# Reshaping a nanobody's grip on a GYD domain

The target is a GYD domain-containing protein from Acidimicrobiales, possibly just one domain of it: MPKAVMFGKYSTEAWKGAVEQGATARETQVRALFESLGASLDGFYMLPGGDWDFMLMVDVPGADTLAAVKKAVSPTGAVVAQDTRVIMTAAEFDASGSGSYNAPNG

The binder is a nanobody, and the run began from this design: QVQLQESGGGLVQAGGSLRLSCAASGNSVSGFLMGWYRQAPGKEREFVAGILREYSNAADSVKGRFTISRDNAKNTVYLQMNSLKPEDTAVYYCAAIDLRRFLDYWGQGTQVTVSS

The predicted pose of the binder on its target:
Amino acid sequence: MPKAVMFGKYSTEAWKGAVEQGATARETQVRALFESLGASLDGFYMLPGGDWDFMLMVDVPGADTLAAVKKAVSPTGAVVAQDTRVIMTAAEFDASGSGSYNAPNG
Amino acid sequence: QVQLQESGGGLVQAGGSLRLSCAASGNSVSGFLMGWYRQAPGKEREFVAGILREYSNAADSVKGRFTISRDNAKNTVYLQMNSLKPEDTAVYYCAAIDLRRFLDYWGQGTQVTVSS
Repeated sequence: MPKAVMFGKYSTEAWKGAVEQGATARETQVRALFESLGASLDGFYMLPGGDWDFMLMVDVPGADTLAAVKKAVSPTGAVVAQDTRVIMTAAEFDASGSGSYNAPNG
Repeated sequence: QVQLQESGGGLVQAGGSLRLSCAASGNSVSGFLMGWYRQAPGKEREFVAGILREYSNAADSVKGRFTISRDNAKNTVYLQMNSLKPEDTAVYYCAAIDLRRFLDYWGQGTQVTVSS
């Protein structure tokens, strides 16, 4: 199952909710979202510095799951910017073919 | 404000079926992430099924047996539970998450007891 990292920035309104309920409660809500979309949250981190407010790691069945999240969340205005990257472990990177894709060697 | 009321719980024999309902009032939940959770005595609350617009999923332990659905005109979410097992015995809770504000609302729960 592919793994992604998502960086995001909360709106003021979403920040009020996160402060009132706490970041632990926010993580629970994010886990519920991904579970409802067939994905699995691996980690959720609040970012105290920099331009992003949170980073999360998620296992997804494919890009359509990430699109579904974006379609569901973006119209609400809760996350006003995001940057999502598919990631690989070093071992997964080493198993990938150079210049072309073949069946993984394990 | 959103208030959630579960109904449809009860005692049922193993292999039987129940349909739980979660009626929402105070505001429309058509855009909310709706879910069912359960908690058996001495255990932590666990995800059962969730629905967001046209997307839905159920936990692996109940997949194929439980189906979540919604009726936006009635502001109601359902959990159809088929092929019930004694390990499904728990209090079932409905939850609504306002995706915009990531605020959640919970019902008081309905007891489901599955006998051998």

Both chains are numbered sequentially from their first residue shown, so nanobody numbers here do not follow antibody conventions. Nobody has measured binding for any of these designs; the structures and the outcomes alike are computed predictions.

## The site

The nanobody sits across two helical stretches of the target and the loops beside them. In the starting model, its second binding loop (CDR2) covered one end of the site. There the binder's Leu52 lay against the target's Ala72, Tyr55 against Leu37 and Ala68, and the side chain of Asn57 hydrogen-bonded to the backbone of Glu35. The third loop (CDR3) covered the other end. Its Ile97 and Phe102 met the target's Gln29, while Arg100 and Arg101 both formed salt bridges with Glu13. From CDR1, Leu33 rested on Ala32 and Leu33 of the target.

## Arginine 53 to methionine, with tyrosine 55 to methionine

Both changes in this first round fall in CDR2, and together they were predicted to be destabilizing for binding. Met55 still touched the target's Leu37 and Ala68, as the tyrosine had, and residue 53 made only marginal contact either way. The contact list therefore doesn't explain the loss, though the missing aromatic ring at 55 may have contributed. The starting design stayed the best so far.

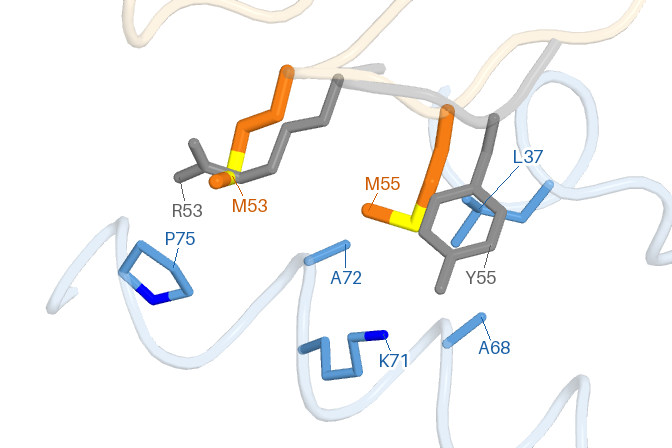
Arginine 53 to methionine and tyrosine 55 to methionine, near the target's Leu37, Ala68, Lys71, Ala72 and Pro75; old side chains are gray, new ones orange and target residues blue. Dashes in these pictures mark polar contacts in a single prediction; the discussion ignores those that don't recur across predictions.

## Leucine 52 to lysine, with tyrosine 55 to tryptophan

This CDR2 pair had an estimated affinity far below that of the best design so far. Leu52 had rested on the target's Ala72 and Tyr55 on Leu37 and Ala68, but the model could not place either replacement reliably. A charged lysine in a greasy spot is a plausible culprit, although the tryptophan changed at the same time. Neither change was kept.

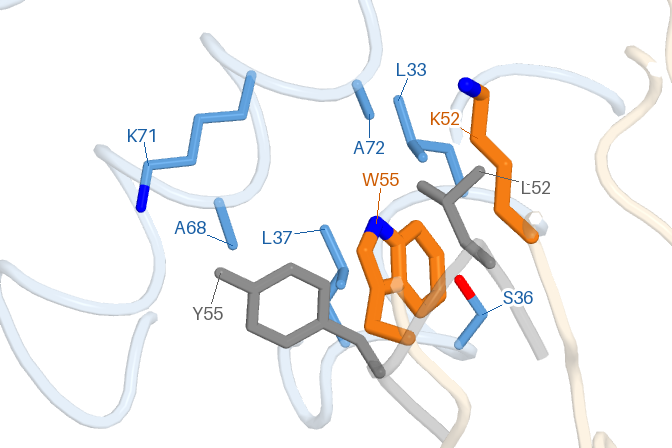
Leucine 52 to lysine and tyrosine 55 to tryptophan, near the target's Leu33, Ser36, Leu37, Ala68, Lys71 and Ala72.

## Asparagine 57 to alanine, with phenylalanine 102 to tyrosine

With these changes in CDR2 and CDR3, the complex was expected to form less readily. Tyr102 actually gained neighbors, reaching the target's Ala14, Gly17 and Ala18 and hydrogen-bonding to Arg26. Ala57, however, lost the side-chain hydrogen bond to the backbone of Glu35, which alanine has no polar group to replace. That may account for the result, but the pair can't be separated. The starting design still stood.

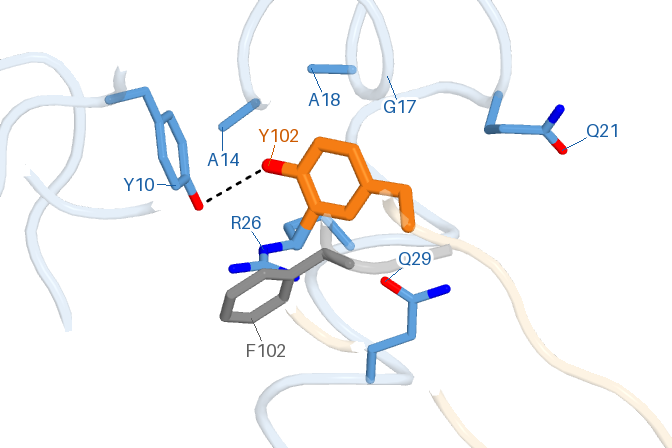
Phenylalanine 102 to tyrosine, near the target's Tyr10, Ala14, Gly17, Ala18, Gln21, Arg26 and Gln29.

## Isoleucine 97 to phenylalanine, with phenylalanine 102 to asparagine

This CDR3 pair was predicted to be stabilizing for binding, and both changes were carried forward. Phe97 kept the contact with the target's Gln29 and added Ala32. Asn102 gave up Gln29, Val30 and Ala78 for Tyr10, Ala14 and Gly17, and its side chain hydrogen-bonded to the backbone of Ala14. A larger hydrophobic surface at 97 and a small polar group at 102 both look helpful, but this round can't divide the credit.

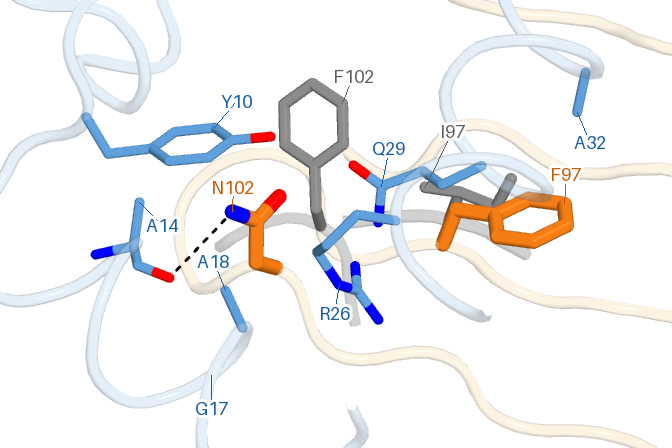
Isoleucine 97 to phenylalanine and phenylalanine 102 to asparagine, near the target's Tyr10, Ala14, Gly17, Ala18, Arg26, Gln29 and Ala32.

## Phenylalanine 97 to tyrosine

Made alone, this CDR3 change gave an estimated affinity lower than that of the best design so far. Tyr97 touched the same target residues, Gln29 and Ala32, so the contacts don't account for the drop. The one chemical difference is the added hydroxyl, which may be unwelcome beside Ala32. Phenylalanine stayed.

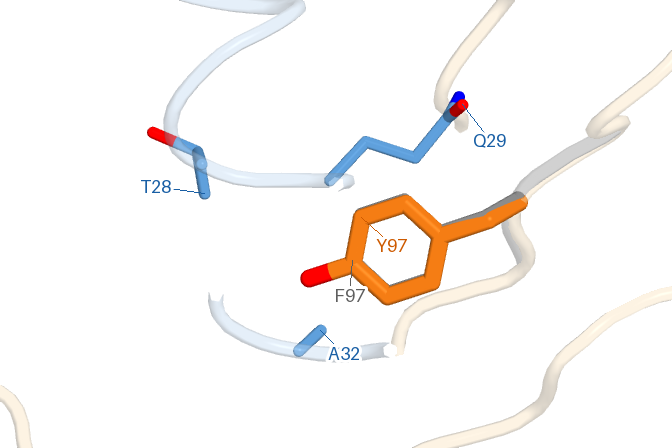
Phenylalanine 97 to tyrosine, near the target's Thr28, Gln29 and Ala32.

## Serine 56 to leucine, with leucine 99 to glutamine

With one change in CDR2 and one in CDR3, this complex was predicted to form less readily. Residue 56 made only a glancing contact with the target's Ser36 before and after. Leu99 had lain against Gln29 and Thr76, whereas Gln99 kept only Thr76. Swapping a hydrophobic side chain for a polar one may have cost packing, though the leucine at 56 can't be cleared. Neither change was kept.

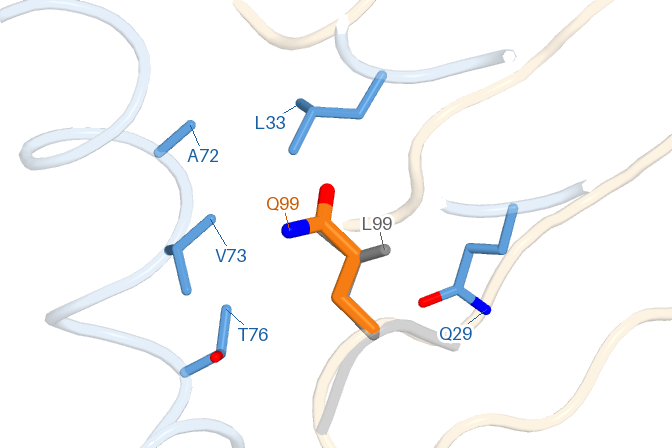
Leucine 99 to glutamine, near the target's Gln29, Leu33, Ala72, Val73 and Thr76.

## Arginine 101 to lysine

This single CDR3 change was predicted to be roughly neutral for binding. Arg101 had made a salt bridge with the target's Glu13; Lys101 still lay against Glu13, but the salt bridge was gone from the model. The prediction seems not to lean heavily on that interaction. With no gain to show, the change was not carried forward.

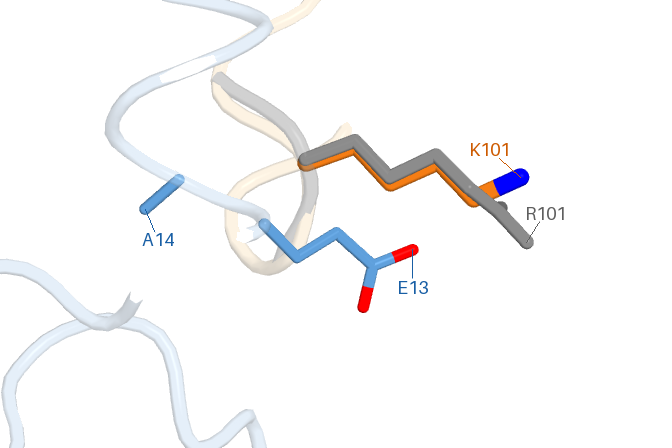
Arginine 101 to lysine, near the target's Glu13 and Ala14.

## Asparagine 57 to tyrosine

Here the estimated affinity fell far below that of the best design so far. In CDR2, Tyr57 gained packing on the target's Leu37 and Gly38 but lost the side-chain hydrogen bond to the backbone of Glu35. Contacts shifted in CDR3 too, where Asn102 let go of Tyr10 and Ala14. The bulky ring probably fits poorly where a compact polar side chain had sat. Asparagine stayed.

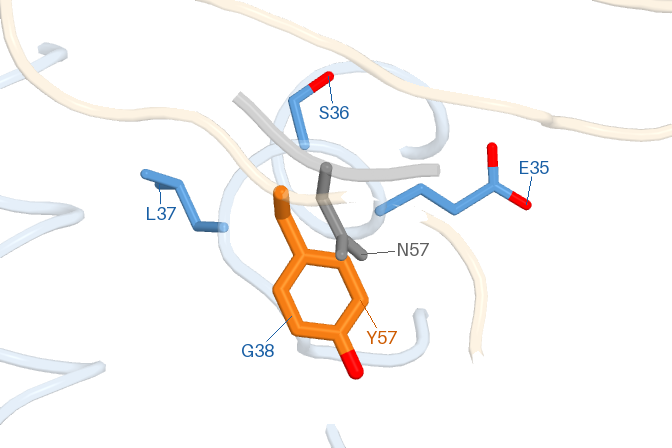
Asparagine 57 to tyrosine, near the target's Glu35, Ser36, Leu37 and Gly38.

## Asparagine 102 to tyrosine

With this lone CDR3 change, the complex was expected to form far less readily. Tyr102 picked up the target's Gln29 and Ala78 but lost Gly17 and the side-chain hydrogen bond to the backbone of Ala14. Around it, the salt bridges from Arg101 to Glu13 and from Asp104 to Arg26 disappeared. A large aromatic ring seems to disturb a spot that suits a smaller polar group. Asparagine stayed.

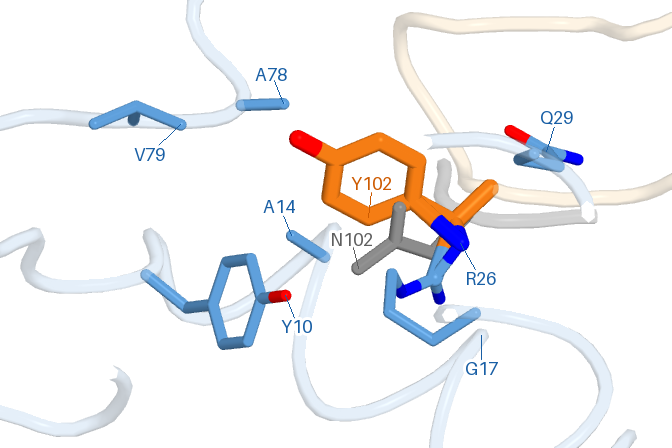
Asparagine 102 to tyrosine, near the target's Tyr10, Ala14, Gly17, Arg26, Gln29, Ala78 and Val79.

## Arginine 100 to isoleucine, with arginine 101 to leucine

Removing both CDR3 arginines was predicted to be about neutral for binding. Both salt bridges with the target's Glu13 went. In exchange, Ile100 packed on Glu13 and Ala78, and its backbone hydrogen-bonded to Arg26, while Leu101 made only slight contact. The new hydrophobic packing may have offset the lost charge pairing. The best design so far was unchanged.

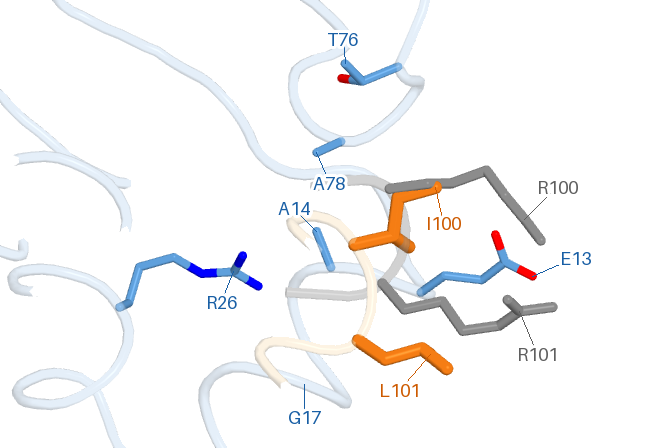
Arginine 100 to isoleucine and arginine 101 to leucine, near the target's Glu13, Ala14, Gly17, Arg26, Thr76 and Ala78.

## Arginine 100 to leucine

On its own, this CDR3 change gave an estimated affinity higher than that of the best design so far, and it was carried forward. Arg100 had paired with the target's Glu13 and touched Thr76. Leu100 packed on Glu13, Gly77 and Ala78 instead, with a backbone hydrogen bond to Arg26. Hydrophobic contact with this small-residue patch appears to be worth more than the salt bridge it replaced.

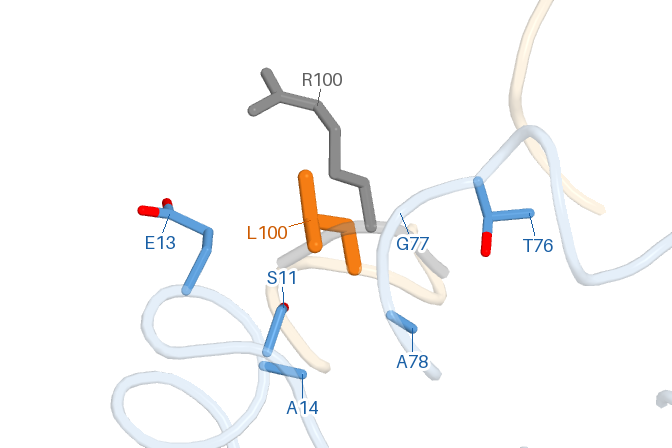
Arginine 100 to leucine, near the target's Ser11, Glu13, Ala14, Thr76, Gly77 and Ala78.

## Aspartate 98 to histidine, with asparagine 102 to aspartate

This CDR3 pair was predicted to form its complex far less readily. By now the side chain of Asn102 hydrogen-bonded to the backbone of the target's Gly17, Gly22 and Arg26. Asp102 lost those bonds, gaining one to the backbone of Ala18 and a salt bridge with Arg26. His98 lost its backbone hydrogen bond to Gln29. A charged group may be a poor stand-in for the neutral amide at 102, but the histidine shares the blame. Neither was kept.

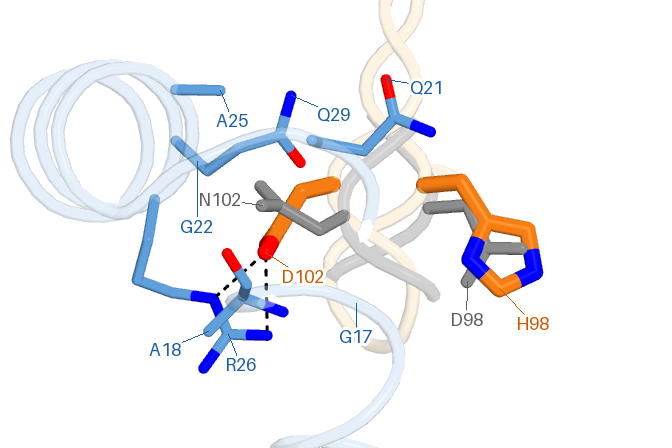
Aspartate 98 to histidine and asparagine 102 to aspartate, near the target's Gly17, Ala18, Gln21, Gly22, Ala25, Arg26 and Gln29.

## Glycine 50 to arginine, with leucine 99 to valine

Together, these CDR2 and CDR3 changes were predicted to be strongly destabilizing for binding. Gly50 had sat at the edge of contact with the target's Ser36, and Leu99 had packed on Gln29 with a backbone hydrogen bond to Arg26. Neither new side chain could be placed with confidence. Arginine is far bulkier than glycine and carries a charge, which may be the larger problem. Both changes were dropped.

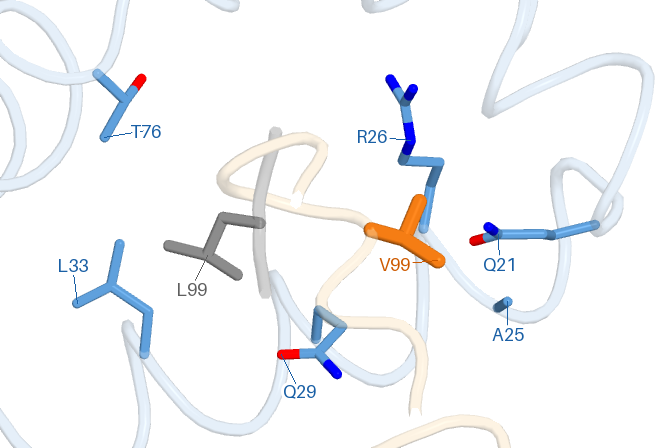
Leucine 99 to valine, near the target's Gln21, Ala25, Arg26, Gln29, Leu33 and Thr76.

## Leucine 33 to phenylalanine, with leucine 99 to isoleucine

The estimated affinity of this CDR1 and CDR3 pair was far lower than that of the best design so far. Phe33 kept the target's Ala32 and Leu33 and added Ser36. Ile99, though, lost Gln29 and the backbone hydrogen bond to Arg26, touching Thr76 instead, and Tyr55 and Asn57 lost contacts as well. The larger ring at 33 may have pushed its surroundings out of place. The previous best stood.

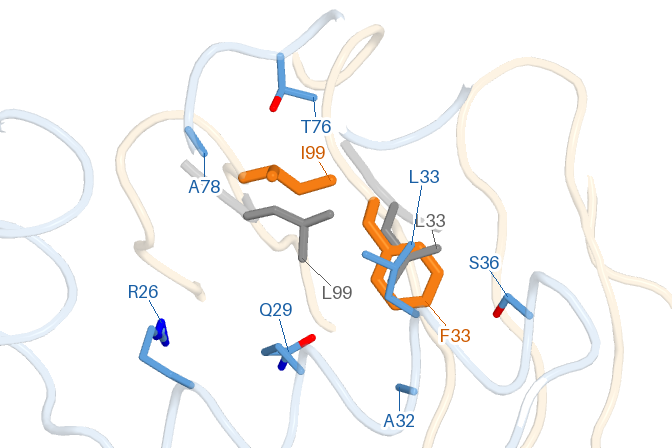
Leucine 33 to phenylalanine and leucine 99 to isoleucine, near the target's Arg26, Gln29, Ala32, Leu33, Ser36, Thr76 and Ala78.

## Phenylalanine 97 to isoleucine, with leucine 99 to phenylalanine

With this CDR3 pair, the complex was expected to form less readily. Ile97 kept the target's Gln29 but lost Ala32. Phe99 held its earlier contacts and added Leu33, while the backbone hydrogen bonds from Asp98 to Gln29 and from Leu100 to Arg26 vanished. The smaller side chain at 97 may have given up useful surface, though the two changes remain entangled. Neither was kept.

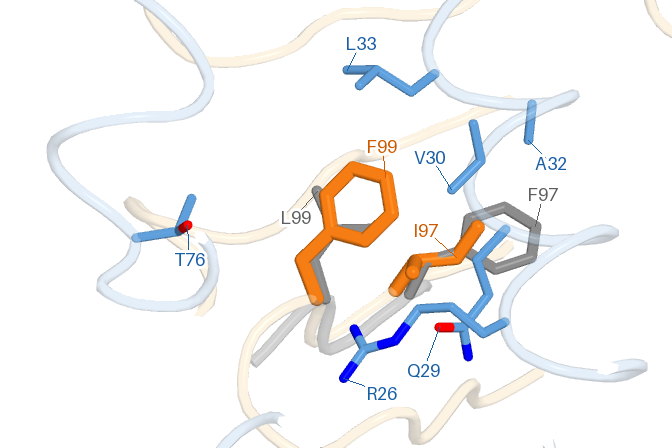
Phenylalanine 97 to isoleucine and leucine 99 to phenylalanine, near the target's Arg26, Gln29, Val30, Ala32, Leu33 and Thr76.

## Leucine 52 to isoleucine, with aspartate 104 to threonine

This CDR2 and CDR3 pair was predicted to be stabilizing for binding, and both changes were carried forward. Ile52 kept the target's Ala72 and added Leu33. Thr104 kept the hydrogen bond to Gln29 that Asp104 had made, without the charge. Some neighboring contacts to Ala72, from Arg53 and Tyr55, were lost. The better hydrophobic contact at 52 may have helped, but threonine could equally have done so.

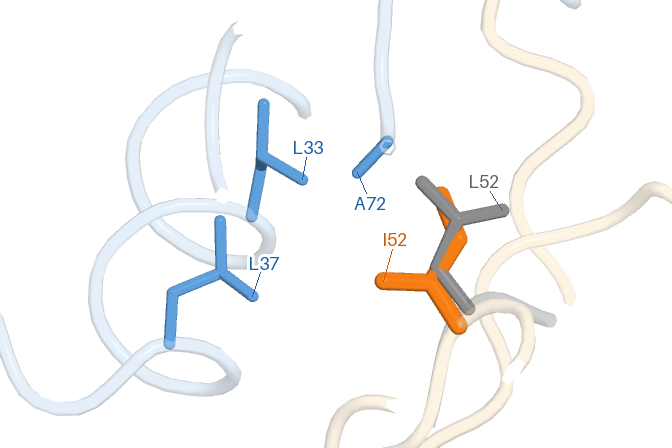
Leucine 52 to isoleucine, near the target's Leu33, Leu37 and Ala72.

## The final design

That last design was the best overall, and its predicted binding is far better than the starting design's. It carries isoleucine 52, phenylalanine 97, leucine 100, asparagine 102 and threonine 104: QVQLQESGGGLVQAGGSLRLSCAASGNSVSGFLMGWYRQAPGKEREFVAGIIREYSNAADSVKGRFTISRDNAKNTVYLQMNSLKPEDTAVYYCAAFDLLRNLTYWGQGTQVTVSS

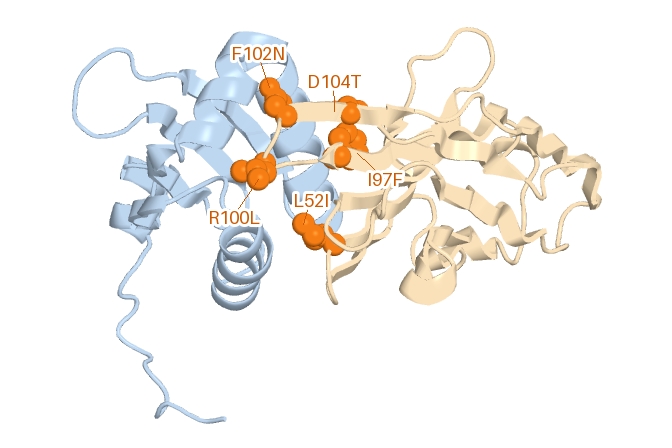
The whole final complex, with the target in pale blue, the binder in pale orange and the side chains that differ from the start as orange spheres.

## What this target wants from a binder

The predictions favor a hydrophobic CDR2 patch beside a CDR3 that mixes hydrophobic and small polar side chains. At 52, a branched or straight aliphatic side chain suits the target's Ala72, and lysine is best avoided. Tyrosine at 55 is the safest choice over Leu37 and Ala68, although both alternatives were tried alongside other changes. Position 57 favors asparagine, which reaches the backbone of Glu35; tyrosine there was strongly disfavored on its own.

In CDR3, phenylalanine at 97 suits Gln29 and Ala32, and tyrosine alone was worse. Leucine at 100 is the clearest gain, packing near Gly77 and Ala78. Position 102 favors asparagine against the backbone around Gly17, Gly22 and Arg26. Tyrosine there was clearly disfavored, and aspartate probably is too. Leucine at 99 outlasted four replacements, each tested with a partner change, so keeping it is prudent rather than proven. Position 101 looks tolerant, even without its salt bridge to Glu13. Threonine at 104 is promising but was never tested alone.

The broader lesson is that more contacts did not reliably mean a better prediction. What the predictions favor is a side chain whose size and polarity match its patch of the target.